Biochemist: The target is a kinase, with this sequence: MAEVVILIGLQASGKSTFFRRVFADTHVHLSKDHFPNAKQRQRRQLRMLAEALEEGRSVVVDNTNPSPEEWTPLIEVARRHGARVSGYWFPPDLEGSQERNARRSVKTRVPDVGLYATLKRLRRPSAEDGFDELYTVGFDGEGGFVVERG

The starting design is a 66-residue minibinder: SLSAAQYKAKLKGLGQKFQRLEQMIDEVPMSGETRARLMVERQAVGKDFDESLVKLHQAVAEEAAQ

Predicted complex (target, then binder):
Amino acid sequence: MAEVVILIGLQASGKSTFFRRVFADTHVHLSKDHFPNAKQRQRRQLRMLAEALEEGRSVVVDNTNPSPEEWTPLIEVARRHGARVSGYWFPPDLEGSQERNARRSVKTRVPDVGLYATLKRLRRPSAEDGFDELYTVGFDGEGGFVVERG
Amino acid sequence: SLSAAQYKAKLKGLGQKFQRLEQMIDEVPMSGETRARLMVERQAVGKDFDESLVKLHQAVAEEAAQ
């Protein structure tokens, strides 16, 4: 059974690092890249998700995915293809994200107002949103992650 | 009108306020009347955020044209 993993959190919250450590050997990496407000980018990502699932591959959707507007269409595609859906919540730490973002390369850095806009929209996912499993991801203080169910 | 820098500072504050209101509405037990008042405030803060973002983009464009 294929799996769709949806990462949820601010920019520079550790999502891509978490993907690389936990899922990179088993899951296709999908990301909207560097243009957060394009409607076409969401439609393209949904098409790419469907194509990967049709090929029997599991997928991580590595975007901010801040609200039902972003994750509901992803869950619907996953359900149509019989895939299990897991959500990984990265609790917001605005100051931490700002510091990490400032250290990013110019090509990957986002303007601070993008962080504020994401924070404003960000919602913690719940079981009522249609996820089969939900997890919370924190830093362990030693460069790794702590993952808890819920 | 505010400068681009002033709008950026305003947006930070509004985003944080919106998130705090969201958390209170979702997590704190309260009367229906109190909940309704917080939801109205959240909507107003959200509207002010969205309008300020438009004005930030306008201010950035005007300052770049100077």
């Amino acid at each position: 059974m294929a799996e769709v993993v949806i990462l949820i959190g601010l920019q520079a919250s550790g999502k891509s690092t978490f993907f690389r450590r936990v899922f990179a050997d088993t899951h296709v990496h999908l990301s909207k890249d560097h243009f957060p407000n394009a409607k076409q980018r969401q439609r393209r990502q949904l098409r790419m998700l469907a194509e990967a699932l049709e090929e029997g591959r599991s997928v991580v959707v590595d975007n901010t995915n801040p609200s039902p507007e972003e994750w509901t269409p992803l869950i619907e595609v996953a359900r149509r293809h019989g895939a299990r859906v897991s959500g990984y919540w990265f609790p917001p730490d605005l100051e931490g994200s700002q510091e990490r973002n400032a250290r990013r390369s110019v090509k990957t850095r986002v303007p601070d107002v993008g962080l504020y806009a994401t924070l404003k929209r960000l919602r913690r996912p719940s079981a009522e949103d249609g996820f089969d499993e939900l997890y919370t991801v924190g830093f362990d203080g030693e460069g790794g992650f702590v993952v808890e169910r819920g | 009108s505010l400068s681009a820098a002033q709008y950026k500072a305003k947006l930070k504050g509004l985003g944080q306020k919106f998130q705090r209101l969201e958390q209170m509405i979702d997590e704190v037990p309260m009367s229906g009347e109190t909940r309704a008042r917080l939801m109205v405030e959240r909507q107003a803060v959200g509207k002010d955020f969205d309008e300020s973002l438009v004005k930030l983009h306008q201010a950035v464009a005007e300052e770049a044209a100077q």

Where do they meet?

Structural biologist: Two binder helices lie against a largely helical patch of the kinase. From the first, Lys8 touches target Val113, Lys12 meets Leu94 and Tyr116, Gln16 meets Leu94, Phe18 rests on Lys120, Gln19 on Leu119, and Glu22 pairs with Arg123. From the second, Phe49 covers target Tyr116, Ala117 and Lys120, Asp50 pairs with Lys120, and Leu56 touches Val113. All structures and binding effects here are computed, not measured, and may be mistaken.

Biochemist: What does F18H do?

Structural biologist: Predicted binding is stronger, so this mutant becomes the incumbent, the design on which the next swap is made. Histidine keeps a ring against target Lys120 and adds a hydrogen bond to its backbone. Phenylalanine's side chain cannot make that bond, which probably explains the gain.

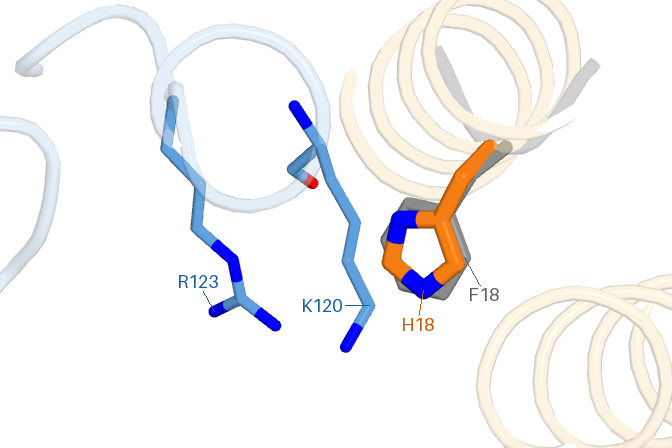
F18H beside target Lys120 and Arg123, with the old side chain gray, the new one orange and target residues blue. Here and below, any dashes link polar atoms that lie close in one sampled model; some don't hold up in repeat predictions, and the text doesn't count them.

Biochemist: And Q19H, next door?

Structural biologist: It ranks far lower. Gln19 leans on target Leu119, whereas with histidine the binder has no reliable placement, leaving no contacts to explain why.

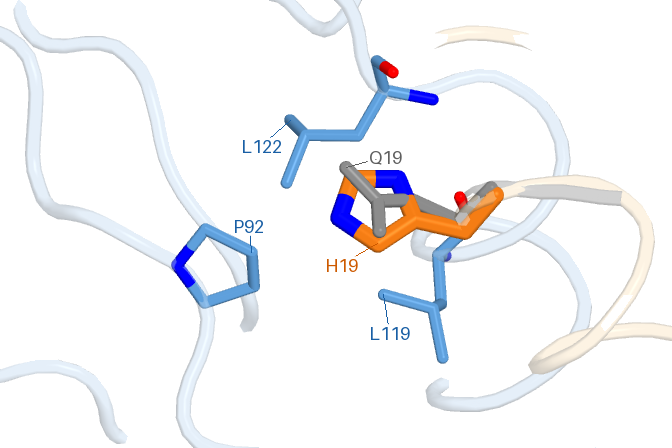
Q19H laid onto the earlier pose, near target Pro92, Leu119 and Leu122.

Biochemist: How does K12M fare?

Structural biologist: Predicted binding is much weaker. In the incumbent, Lys12 lies along target Leu94 and Tyr116 and hydrogen bonds to Gln98. Methionine lacks the charged tip, which may matter, but this mutant's position is too uncertain to say.

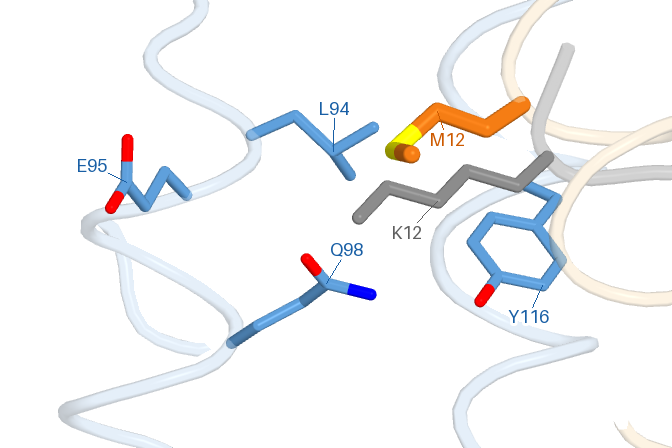
K12M with target Leu94, Glu95, Gln98 and Tyr116.

Biochemist: What about L56Y, on the second helix?

Structural biologist: That ranks far higher and joins F18H in the incumbent. Both side chains touch target Val113, but the broad ring may cover it better. Binder Lys8 also gains contact and a salt bridge with target Asp112, so some benefit could be indirect.

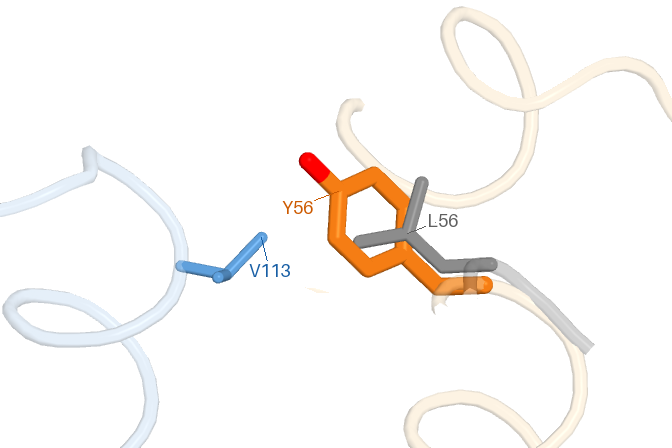
L56Y beside target Val113.

Biochemist: What happens with G46Y?

Structural biologist: It ranks much lower. Gly46, on the second helix, only grazes target Lys120, and the tyrosine mutant finds no convincing fit. A bulky ring may crowd that lysine, which binder His18, Phe49 and Asp50 already surround.

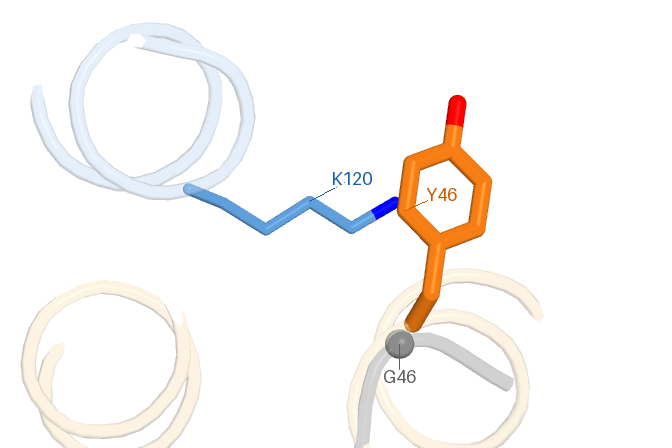
G46Y laid onto the earlier pose, beside target Lys120.

Biochemist: And K12M, now with Tyr56 present?

Structural biologist: Again, predicted binding is far weaker. This time the contacts are informative: methionine still lies against target Leu94 and Tyr116, but the hydrogen bond to Gln98 is gone. Nonpolar contact alone seems unable to replace lysine's amino group.

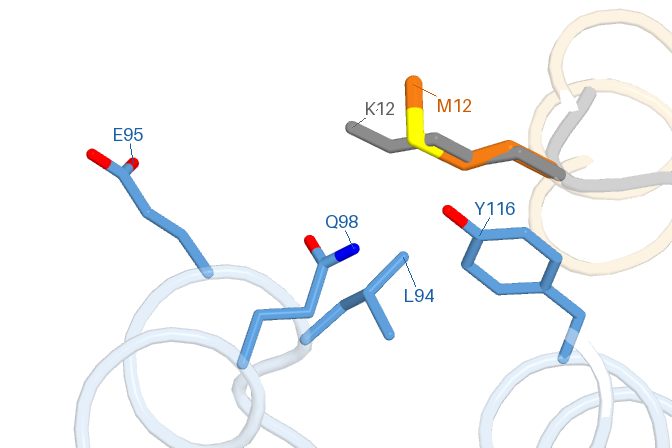
K12M among target Leu94, Glu95, Gln98 and Tyr116.

Biochemist: How about H18K?

Structural biologist: It falls far lower in the ranking, so His18 stays. Histidine's ring contact and backbone hydrogen bond at target Lys120 give way to an uncertain arrangement. A flexible, positive side chain plausibly sits poorly beside another lysine.

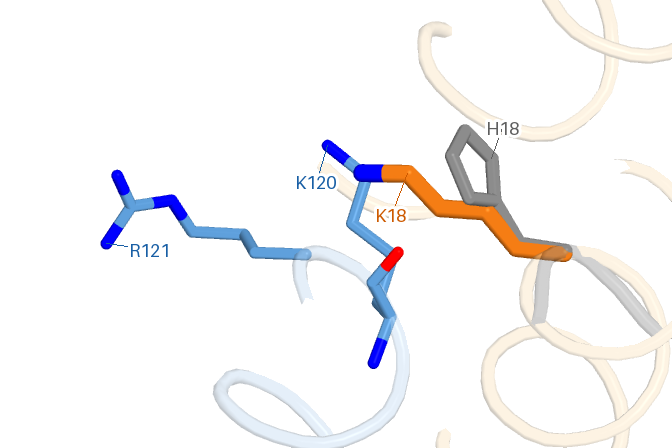
H18K laid onto the earlier pose, near target Lys120 and Arg121.

Biochemist: What does Q19L give?

Structural biologist: Predicted binding is about the same, and the swap is not kept. Leucine touches target Pro92 where glutamine touches Leu119, and binder Lys12 loses its hydrogen bond to target Gln98. The new nonpolar contact may just offset those losses.

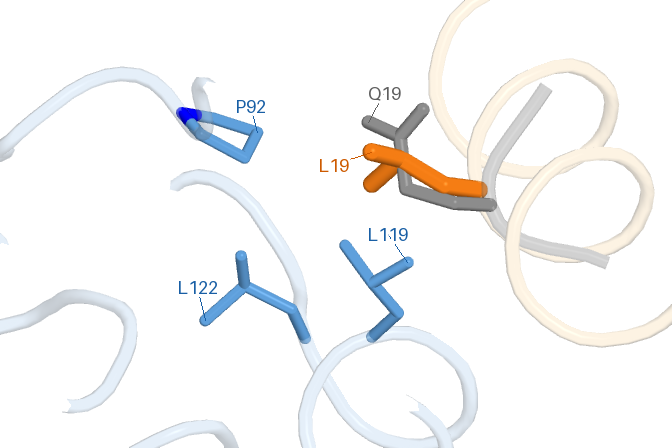
Q19L with target Pro92, Leu119 and Leu122.

Biochemist: And F49H?

Structural biologist: Much weaker predicted binding, with no dependable pose. Phe49 spans target Tyr116, Ala117 and Lys120, whose ring, methyl group and carbon chain offer a nonpolar surface. Histidine is probably too small and polar for it.

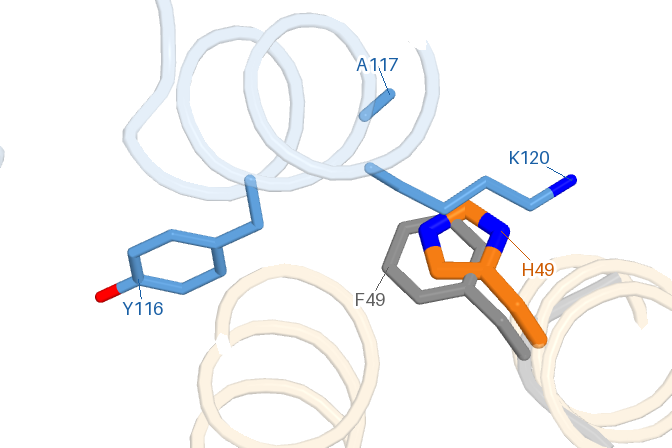
F49H laid onto the earlier pose, with target Tyr116, Ala117 and Lys120.

Biochemist: What about F49V?

Structural biologist: This mutant also ranks far lower and cannot be placed with confidence. Valine is nonpolar but short and branched, so it presumably cannot span the surface that phenylalanine covers.

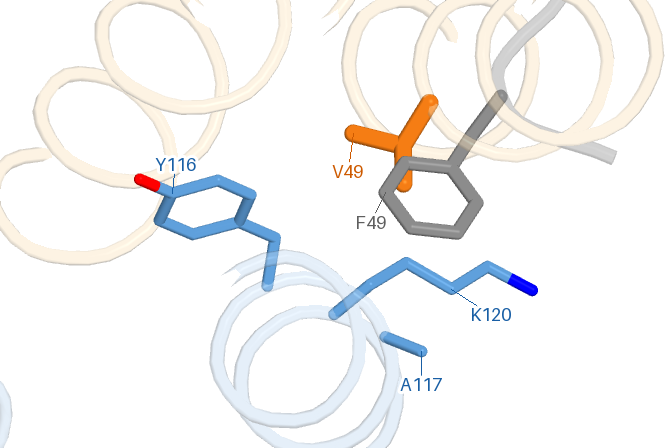
F49V beside target Tyr116, Ala117 and Lys120.

Biochemist: How does Y56V compare?

Structural biologist: Predicted binding is far weaker. Unlike Tyr56 against target Val113, valine makes no consistent contact, and binder Lys8 loses its hold on target Asp112. Binder Leu11 now meets Val113, apparently without compensating. Position 56 seems to need reach.

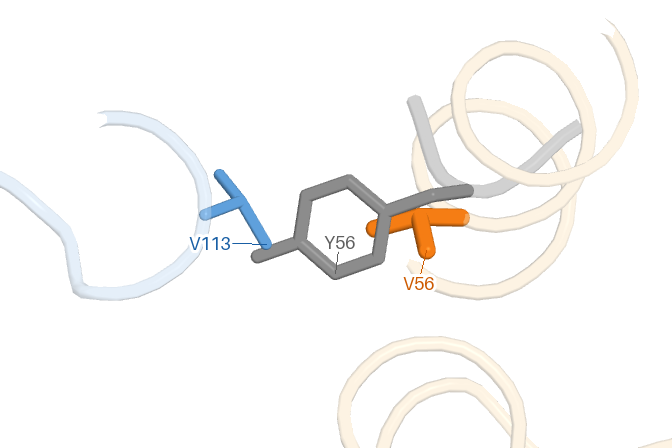
Y56V beside target Val113.

Biochemist: What does K8A do?

Structural biologist: The ranking hardly moves, and the incumbent stands. The salt bridge to target Asp112 disappears, and alanine merely brushes Val113 and Tyr116, while binder Leu11 settles against Val113. Either the bridge is worth little or the new contact makes up for it.

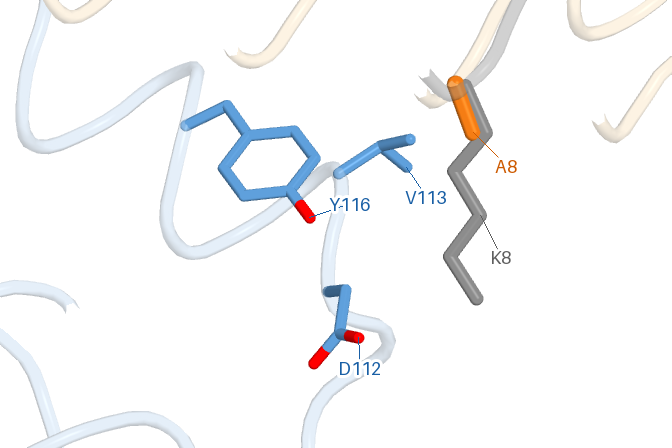
K8A with target Asp112, Val113 and Tyr116.

Biochemist: And K8T?

Structural biologist: Predicted binding is again essentially unchanged, so Lys8 stays. Threonine gives up target Asp112 and touches Val113, as does binder Leu11. Since the bridge looks dispensable, the large effects at position 56 more likely come from the tyrosine itself.

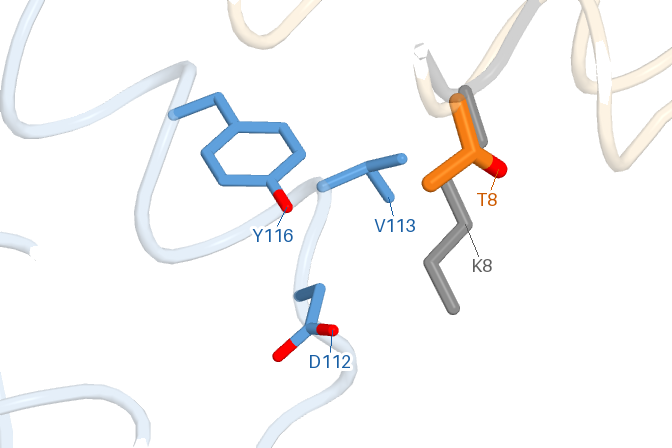
K8T with target Asp112, Val113 and Tyr116.

Biochemist: How does F49Y fare?

Structural biologist: It ranks far lower. Only a hydroxyl is added, yet the fit against target Tyr116, Ala117 and Lys120 is replaced by no trustworthy pose. There may be neither room nor a hydrogen-bonding partner for that group.

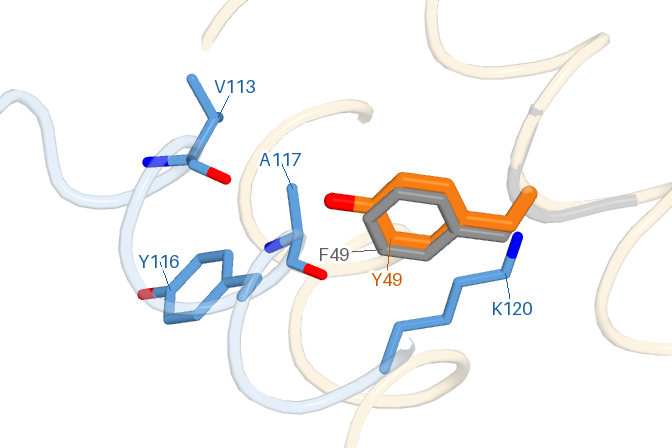
F49Y laid onto the earlier pose, with target Val113, Tyr116, Ala117 and Lys120.

Biochemist: What about L11R, on the first helix?

Structural biologist: Predicted binding is much weaker. Leu11 lightly touches target Val113 and Tyr116, while the mutant docks differently, with Arg11 forming a salt bridge to target Glu55. A long, charged side chain probably does not suit the original nonpolar surroundings.

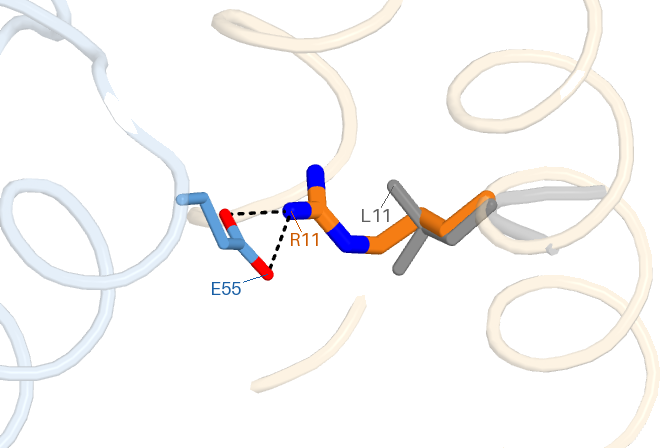
L11R near target Glu55, with the old binder laid onto the new pose.

Biochemist: And Q19Y?

Structural biologist: It ranks higher and becomes the incumbent, alongside His18 and Tyr56. Tyrosine keeps glutamine's contact with target Leu119 and extends to Pro92 and Leu122 in the adjoining loops. Its large ring seems to span this nonpolar patch as leucine and histidine do not. Elsewhere, binder Asp26 gains a salt bridge with target Arg123, and binder Leu53 meets target Val113.

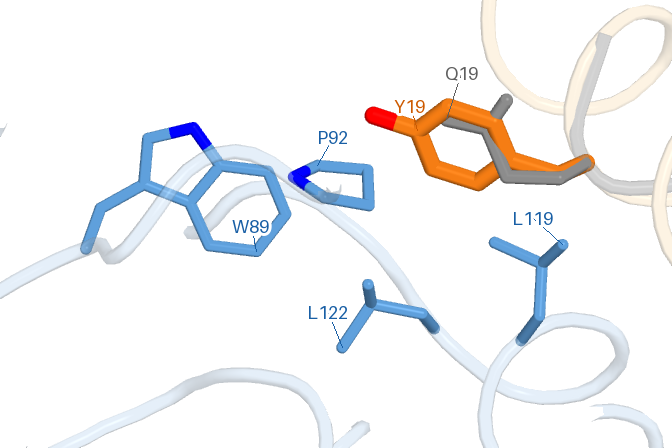
Q19Y with target Trp89, Pro92, Leu119 and Leu122.

Biochemist: What happens with H18D?

Structural biologist: Predicted binding is far weaker. Aspartate still touches target Lys120 but loses the backbone hydrogen bond, and the bridge from binder Asp26 to target Arg123 goes too. An opposite charge near the lysine appears no substitute for histidine's shape and hydrogen bond.

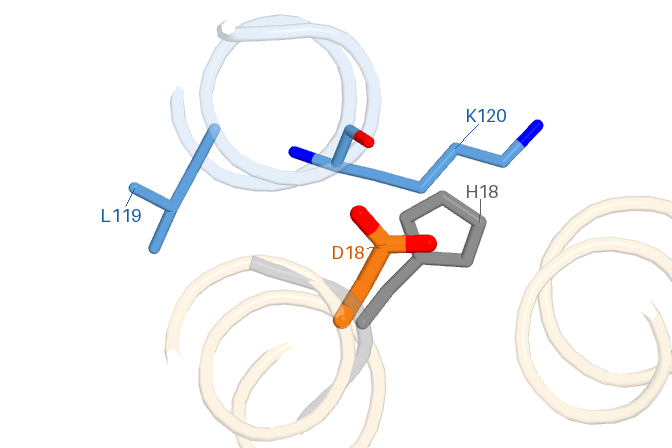
H18D beside target Leu119 and Lys120.

Biochemist: How about L53Y?

Structural biologist: It ranks about level, so Leu53 stays on the second helix. Either residue touches target Val113, and the mutant loses the bridge between binder Asp26 and target Arg123. The larger ring finds no new partner.

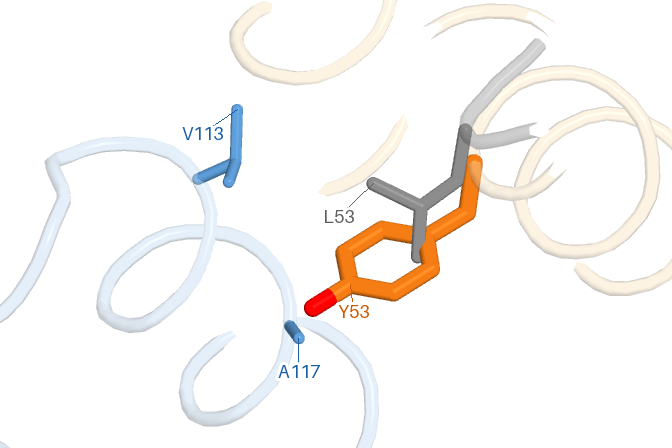
L53Y beside target Val113 and Ala117.

Biochemist: Which design ranks highest overall?

Structural biologist: F18H/Q19Y/L56Y, with a confidently modelled interface and far stronger predicted binding than the start. Its sequence is: SLSAAQYKAKLKGLGQKHYRLEQMIDEVPMSGETRARLMVERQAVGKDFDESLVKYHQAVAEEAAQ

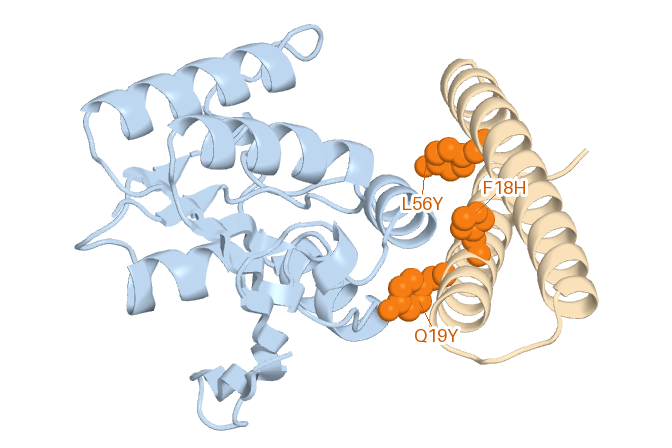
The whole final complex, with the target pale blue, the binder pale orange and side chains that differ from the start as orange spheres.

Biochemist: So what does this target want from a binder?

Structural biologist: The predictions favor rings matched to their surroundings. At binder position 18, that means histidine, which lies against target Lys120 and hydrogen bonds to its backbone. Tyrosine suits position 19, across target Pro92, Leu119 and Leu122, and position 56, over Val113. Position 49 prefers phenylalanine against target Tyr116, Ala117 and Lys120. Position 12 prefers lysine, with its carbon chain along target Leu94 and Tyr116 and its tip reaching Gln98 and, in the final design, Glu95. Binder positions 8 and 53 tolerate the swaps tried.

The predictions disfavor lysine or aspartate at binder position 18, histidine at 19, methionine at 12, arginine at 11 and a short valine at 56. They also argue against a bulky ring in place of Gly46, and against making Phe49 smaller or more polar, even by a single hydroxyl.